# Fitting a minibinder to Vairimorpha PSF2

The surface this binder covers is a mostly hydrophobic stretch of helix and loop, edged with arginines. It belongs to a Vairimorpha protein annotated as containing the N-terminal domain of PSF2, a subunit of the GINS DNA replication complex. Every structure and every change in binding described here is computed, not measured.

The target, possibly one domain of the protein: MLTPQELKFITLEELIEIEPCSNINTLSLIHNTYTNIKPLSIIKVPLYIALELKKGNLAYLRIPACYTYQYLNNLIDEEINNQHEYISIPKNIFCTGKLVIRESYNSERKEECIGLIDKLKEIRFKKTLTGLSKMEGRALTLNNLTMFEWYEIREILIKPMEERRKIIEKYSKV

The starting binder, 75 residues long: GEEERAEYVLELAKNADYSDPEQRKEALGQMLDVAFLFGLGNKKKLKEFAEKVKEVVKDPEVLEDFLSYVGLFSN

In silico complex, binder last:
């Protein structure tokens, strides 16, 4: 789980579509001020703002296409089929993906989608540990690795050699 | 930016007490963060950063760990 400060920072930058459910007179953002937001419009706002508007019953969050059940299943299939590289995925999927799924009004099969995010992360983490166990310069490329995943790997790499070896061996067992 | 972060981390690594496990972890971790970021976008800067680390890190085990991990970032 992210720290509150890390989550707040990400949610200020990540954009999400909302549907206002009532008139919103003024919405002041860092670079923009919106006035007279109407209930029939769909606008993109930072996730933090979207969550505050939902809490105040002023808007509904719309699920991004990248967090639908079918999309997530396709990601899993692609990740499995590409054994030697990380596929391109939404950069914040492991930070805010579950939160977005839970809070979006039109997200279907929420618990299944949340499980698919966990499965995707597990598959990618196993690729990482397999690559680290070989310790070859070309065994692991970090293209498409998310910052969330980097900080997990980093914590393994800074450990003393004995501890690091035990962790890698534990997760690399057939 | 990135150059300012790299300079900060080199000073941290130069001054770290590597017999202190927490300072050792912090220095190695911060050096790897910079290497990861450079490795994603600028292999030349990654190589330049690695050469500067060789100049400032006195602990041979930390240096060897860092250089072996940099190999994972650079093809």
């Amino acid at each position: 789980m992210l720290t509150p400060q890390e989550l707040k920072f990400i949610t200020l930058e990540e954009l999400i579509e909302i549907e206002p459910c009532s008139n919103i007179n003024t919405l002041s953002l860092i670079h923009n001020t919106y006035t007279n937001i109407k209930p029939l419009s769909i606008i993109k706002v930072p996730l933090y703002i979207a969550l505050e508007l939902k809490k105040g019953n002023l808007a509904y969050l719309r699920i991004p296409a990248c967090y639908t059940y079918q999309y997530l299943n396709n990601l899993i299939d692609e990740e499995i089929n590409n054994q030697h590289e990380y596929i391109s995925i939404p950069k914040n999927i492991f930070c805010t993906g579950k939160l977005v799924i839970r809070e979006s009004y039109n997200s279907e099969r929420k618990e299944e989608c949340i499980g698919l995010i966990d499965k995707l992360k597990e598959i990618r983490f196993k690729k990482t540990l397999t690559g680290l166990s070989k310790m070859e310069g070309r065994a692991l490329t970090l293209n498409n690795l998310t910052m969330f995943e980097w900080y997990e790997i980093r914590e393994i790499l800074i450990k003393p050699m004995e501890e690091r070896r035990k962790i890698i061996e534990k997760y690399s067992k057939v | 930016g990135e150059e300012e972060r790299a300079e900060y981390v080199l000073e941290l690594a130069k001054n770290a007490d590597y017999s202190d496990p927490e300072q050792r972890k912090e220095a190695l971790g911060q050096m790897l963060d910079v290497a990861f970021l450079f490795g994603l976008g600028n292999k030349k800067k990654l190589k330049e950063f690695a050469e500067k680390v060789k100049e400032v890190v006195k602990d041979p085990e930390v240096l060897e760990d860092f250089l072996s991990y940099v190999g994972l970032f650079s093809n």

The binder's helix 2 lays L32, D33 and F36 against the target's W150 and its neighbours, while helix 4 adds D65, Y69 and F73. Each step changes the current lead, the best design so far, and is judged against it.

## 1. L32→R/Y69→Q/L72→R

True or false: L32→R/Y69→Q/L72→R costs the binder some binding? True, and the predicted loss is large.

In the lead, L32 rests against the target's W150 and L157, Y69 hydrogen-bonds to its L157 backbone and R164, and L72 grazes its L132 and L140. The variant has no reliable placement, but charged and polar groups probably suit these greasy surroundings poorly.

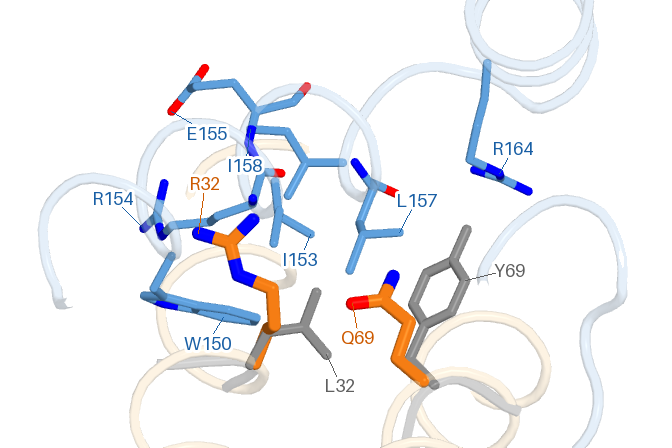
L32→R and Y69→Q laid onto the lead's pose near the target's W150, L157 and R164, with old side chains gray, new ones orange and target residues blue. Only one of the repeated predictions is pictured each time, with dashes for its possible hydrogen bonds; some don't hold up in repeat predictions, and the text doesn't count them.

## 2. G29→N/D65→Q/F73→Y

Should G29→N/D65→Q/F73→Y bind worse than the current lead? Yes, worse by prediction.

The lead's G29 backbone hydrogen-bonds to the target's R154, D65 forms a salt bridge with its R164, and F73 lies against its L142 and W150. Neutral glutamine cannot keep that bridge, though with no dependable model of the complex, the cause stays open.

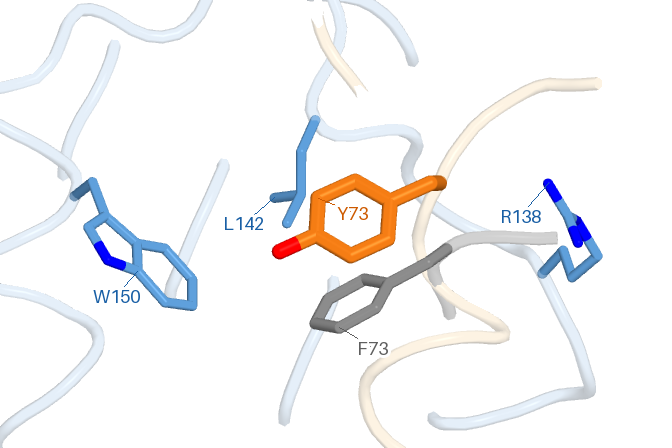
F73→Y with the target's R138, L142 and W150.

## 3. Q30→K/F73→Y

Were the binder to carry Q30→K/F73→Y, how would it fare? Likely worse than the lead.

On helix 2, lysine only brushes the target's R154, as glutamine does. Y73 keeps the target's L142 but loses W150, the binder slides, and Y69 drops its hydrogen bond to the target's R164. The added hydroxyl may fit this nonpolar spot badly.

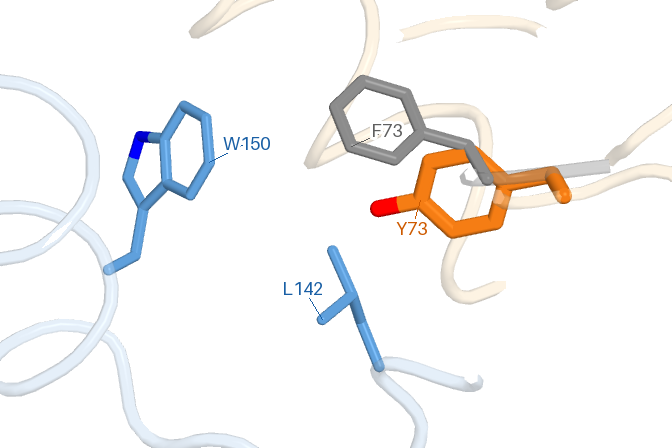
F73→Y with the target's L142 and W150.

## 4. R5→V/D33→S

Is R5→V/D33→S harmful or helpful? Very harmful, the prediction says.

R5, on helix 1, hardly reaches the target's Y151. D33 does much more, hydrogen-bonding to the target's W150 and forming a salt bridge with its R154. Serine is shorter and uncharged, making it the likelier culprit, although the variant cannot be placed with confidence.

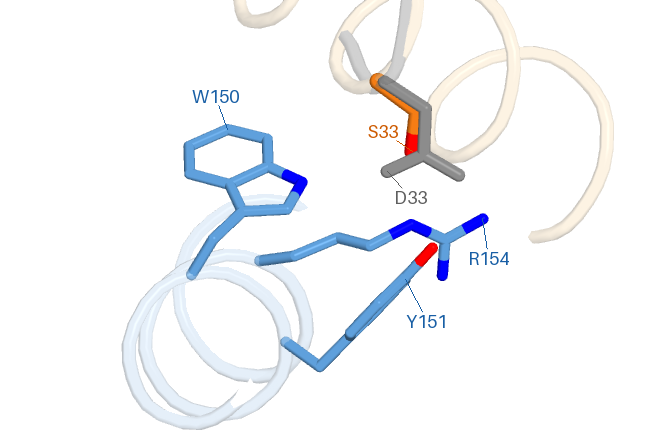
D33→S laid onto the lead's pose beside the target's W150, Y151 and R154.

## 5. L40→M/D65→I

What is the expected effect of L40→M/D65→I? It is expected to diminish binding sharply.

L40, on helix 2, only skims the target's L142. Isoleucine at 65 removes the charge that pairs with the target's R164. No trustworthy pose emerges, as in step 2, hinting that this acid matters.

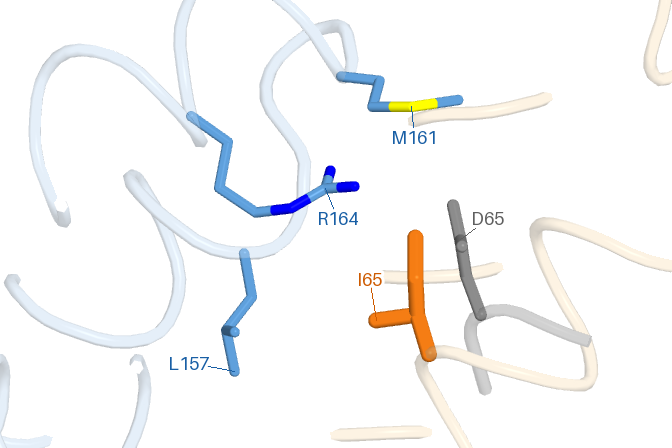
D65→I with the target's L157, M161 and R164.

## 6. L28→Y/L32→F/F73→P

Is L28→Y/L32→F/F73→P better, worse or the same? Predicted to be worse.

The binder docks differently. On helix 2, position 28 leaves the target's I158 for I167, I168 and Y171, and position 32 leaves W150 and L157 for P160 and R164. P73 holds no lasting contact. Proline removes a ring and tends to disrupt helices, but the three effects cannot be separated.

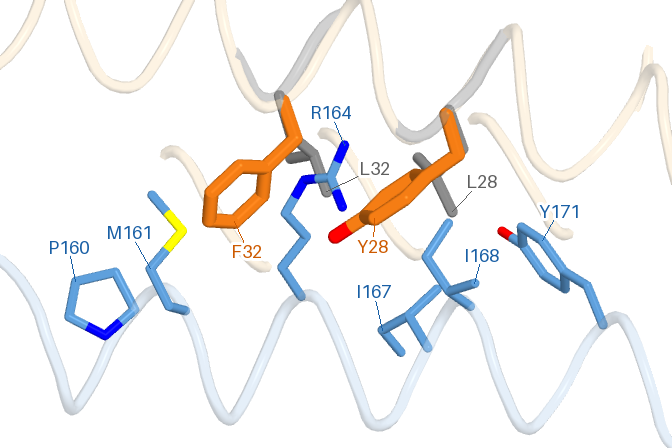
L32→F and L28→Y near the target's P160, R164, I167, I168 and Y171, with the old binder laid onto the new pose.

## 7. L28→V/F73→Y

True or false: L28→V/F73→Y gives up some binding? True, the model predicts a loss.

V28 still meets the target's I158, while Y73 again loses W150. The binder's Y69 trades the target's R164 for L142 and W150; L72 gains the target's L142 as F36 loses it. The echo of step 3 casts suspicion on tyrosine at 73.

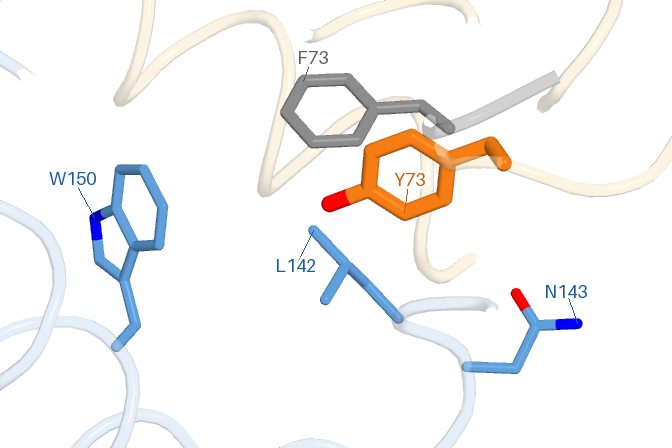
F73→Y with the target's L142, N143 and W150.

## 8. L32→T/L40→M

Should we expect L32→T/L40→M to bind worse than the lead? Yes, much worse.

No convincing complex is found. Threonine is small, polar and less comfortable in a helix, so it probably cannot cover the target's W150 and L157 as leucine does. M40, also present in step 5, may share the blame.

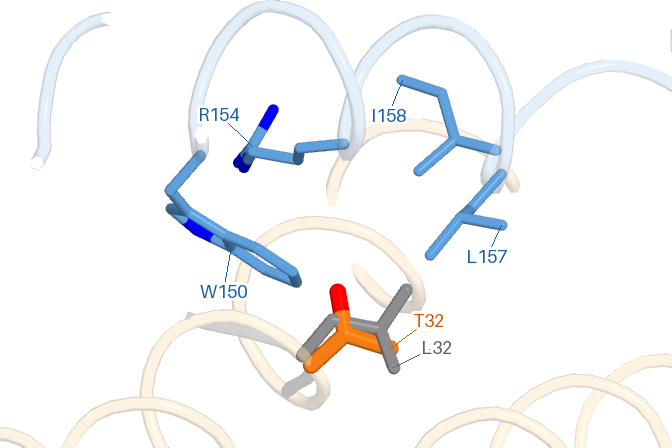
L32→T laid onto the lead's pose beside the target's W150, R154, L157 and I158.

## 9. L37→M/N75→R

How would a binder carrying L37→M/N75→R fare? Likely better, so it becomes the current lead.

On helix 2, M37 gives up leucine's contact with the target's M147. At the binder's tail, R75 lightly touches the target's A139, where asparagine has no stable partner. Nearby, L72 now sits against the target's A139 and makes a backbone-to-backbone hydrogen bond with L140. The binder's D33 gains the target's M1, and F36 loses L145. Closer pairing with the target's loop may explain the gain, though neither change is tested alone.

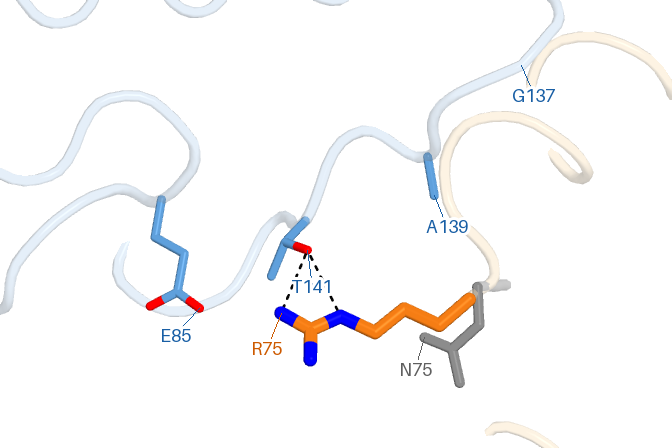
N75→R with the target's E85, G137, A139 and T141.

## 10. R5→F/F36→L

Does R5→F/F36→L harm or help? It does great harm, by prediction.

In the current lead, R5 leans on the target's M1, and F36 nestles among its M1, L142, M147 and W150. Leucine may be too small for that space, but the variant's placement is too uncertain to tell.

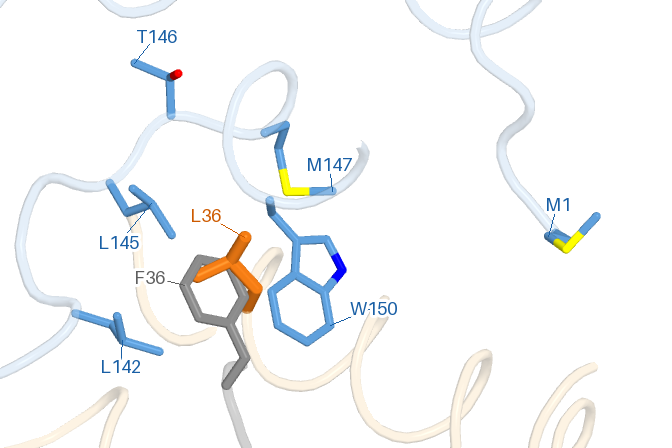
F36→L with the target's M1, L142, L145, M147 and W150.

## 11. G29→A/R75→N

What should G29→A/R75→N do to binding? It is expected to weaken it.

The binder adopts another pose. A29 lacks glycine's backbone bond to the target's R154 and only grazes its R164 and I168, while N75 lets go of its A139. Even a methyl group may crowd position 29, though undoing R75 could also contribute.

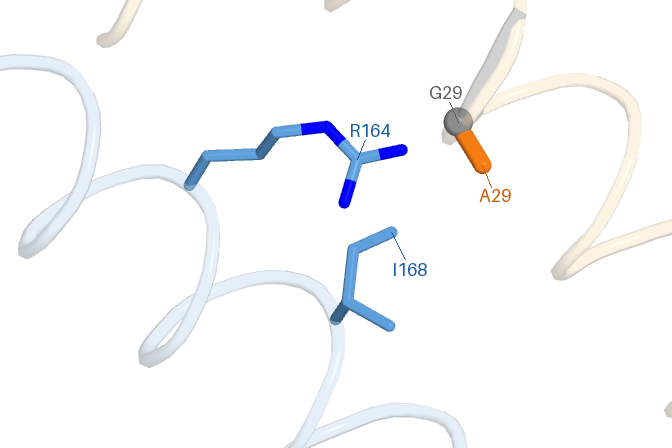
G29→A near the target's R164 and I168, with the old binder laid onto the new pose.

## 12. K25→V/F73→I/S74→G

Is K25→V/F73→I/S74→G better, worse or on par? Far worse, as modelled.

V25, on helix 2, keeps the target's I158, and position 74 stays unengaged. I73 loses the target's W150 and only skims L142 and N143. As the binder moves, R5 and F36 find new partners, but L32 loses the target's L157 and F36 its L142. Isoleucine seems a poor substitute for a flat ring, and glycine may loosen helix 4.

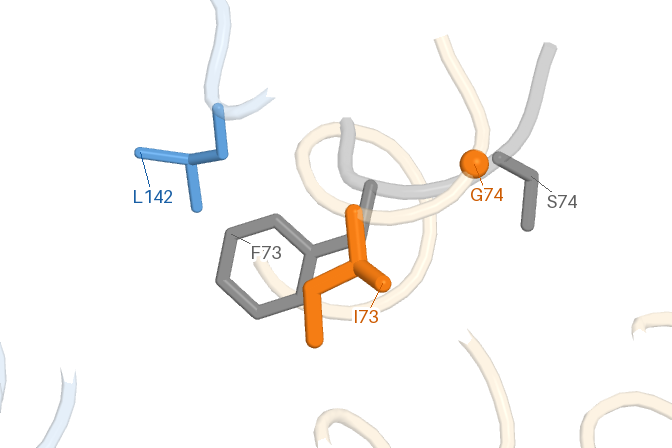
F73→I and S74→G near the target's L142, with the old binder laid onto the new pose.

## 13. L32→E/L72→E/S74→E

True or false: L32→E/L72→E/S74→E sacrifices binding? True, and heavily so in the prediction.

No reliable pose results. The lead's L32 covers the target's W150 and L157, and L72 lies among its L132, M135, A139 and L140. Burying carboxylates at either site is probably costly, even with arginines nearby.

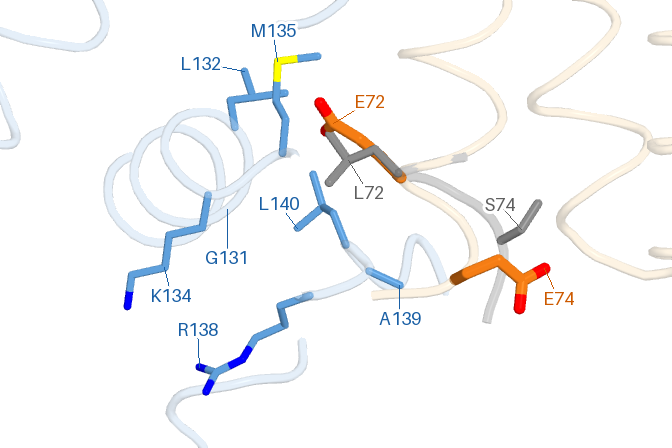
L72→E and S74→E laid onto the lead's pose beside the target's L132, M135, A139 and L140.

## 14. F36→L/Y69→S/R75→Y

Should F36→L/Y69→S/R75→Y bind worse than the lead? Yes, it is predicted to be far worse.

L36 keeps the target's L142 and W150 but loses M1 and M147. S69 still hydrogen-bonds to the target's R164, yet loses M135 and L157. Y75 settles against the target's A139, but the binder is displaced and L72 parts from A139 and L140. Shrinking two aromatics probably leaves the interface underfilled.

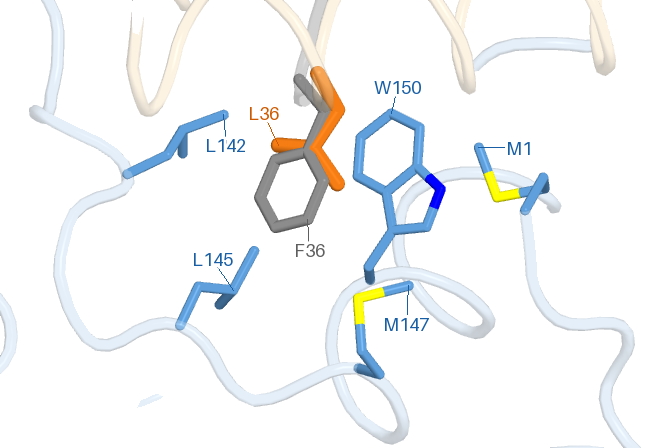
F36→L with the target's M1, L142, L145, M147 and W150.

## 15. K25→N/L32→F/F36→Y

Were the binder to carry K25→N/L32→F/F36→Y, how would it compare? Likely better, and it takes over as the current lead.

N25 keeps the target's I158, and F32 keeps W150 and L157. Y36 stays against the target's W150, exchanges its other nonpolar contacts for L145, and hydrogen-bonds to the backbone of L145 and M147. The binder's R24 gains a bond to the target's I158 backbone, Y69 gains L132 and F73 gains L140, while L28 and D33 lose I158 and M1 respectively.

Tyrosine's hydroxyl plausibly helps because it finds backbone partners here, though no change is isolated. F32 also appears in step 6, so its value may depend on its companions.

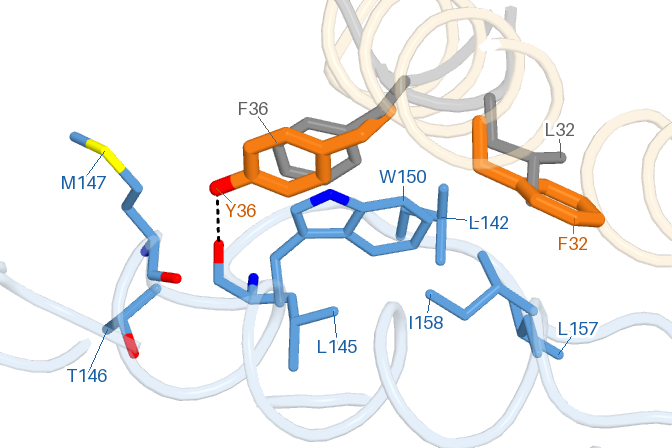
F36→Y and L32→F with the target's L145, M147, W150 and L157.

## What this target wants

The best design comes from step 15 and carries K25→N/L32→F/F36→Y/L37→M/N75→R. It is predicted to bind far better than the start, through a confidently modelled interface.

Its sequence: GEEERAEYVLELAKNADYSDPEQRNEALGQMFDVAYMFGLGNKKKLKEFAEKVKEVVKDPEVLEDFLSYVGLFSR

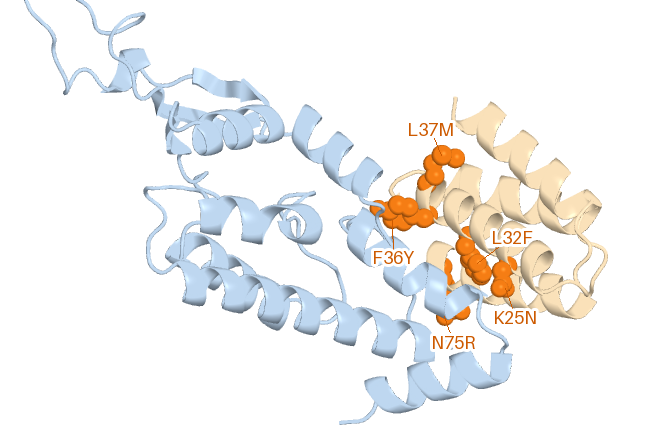
The whole final complex, with the target pale blue, the binder pale orange and side chains that differ from the start as orange spheres.

Changes always come in groups, so these preferences are inferred. The predictions favor a large hydrophobic core around the target's W150 and L157: phenylalanine or leucine at binder position 32, phenylalanine at 73, and rings at 36 and 69, ideally tyrosines that can also hydrogen-bond.

Around that core, they favor aspartates at 33 and 65 facing the target's R154 and R164, and glycine at 29. Along the target's loop, they favor leucine at 72, pairing its backbone with L140, and arginine at 75, which in the final design bonds to the target's G137 backbone.

They disfavor charged or small polar residues at 32, charge at 72, smaller side chains at 36 and 69, and neutralizing either aspartate. Position 73 fares poorly in every variant carrying tyrosine, isoleucine or proline there, so the predictions favor keeping its plain aromatic ring.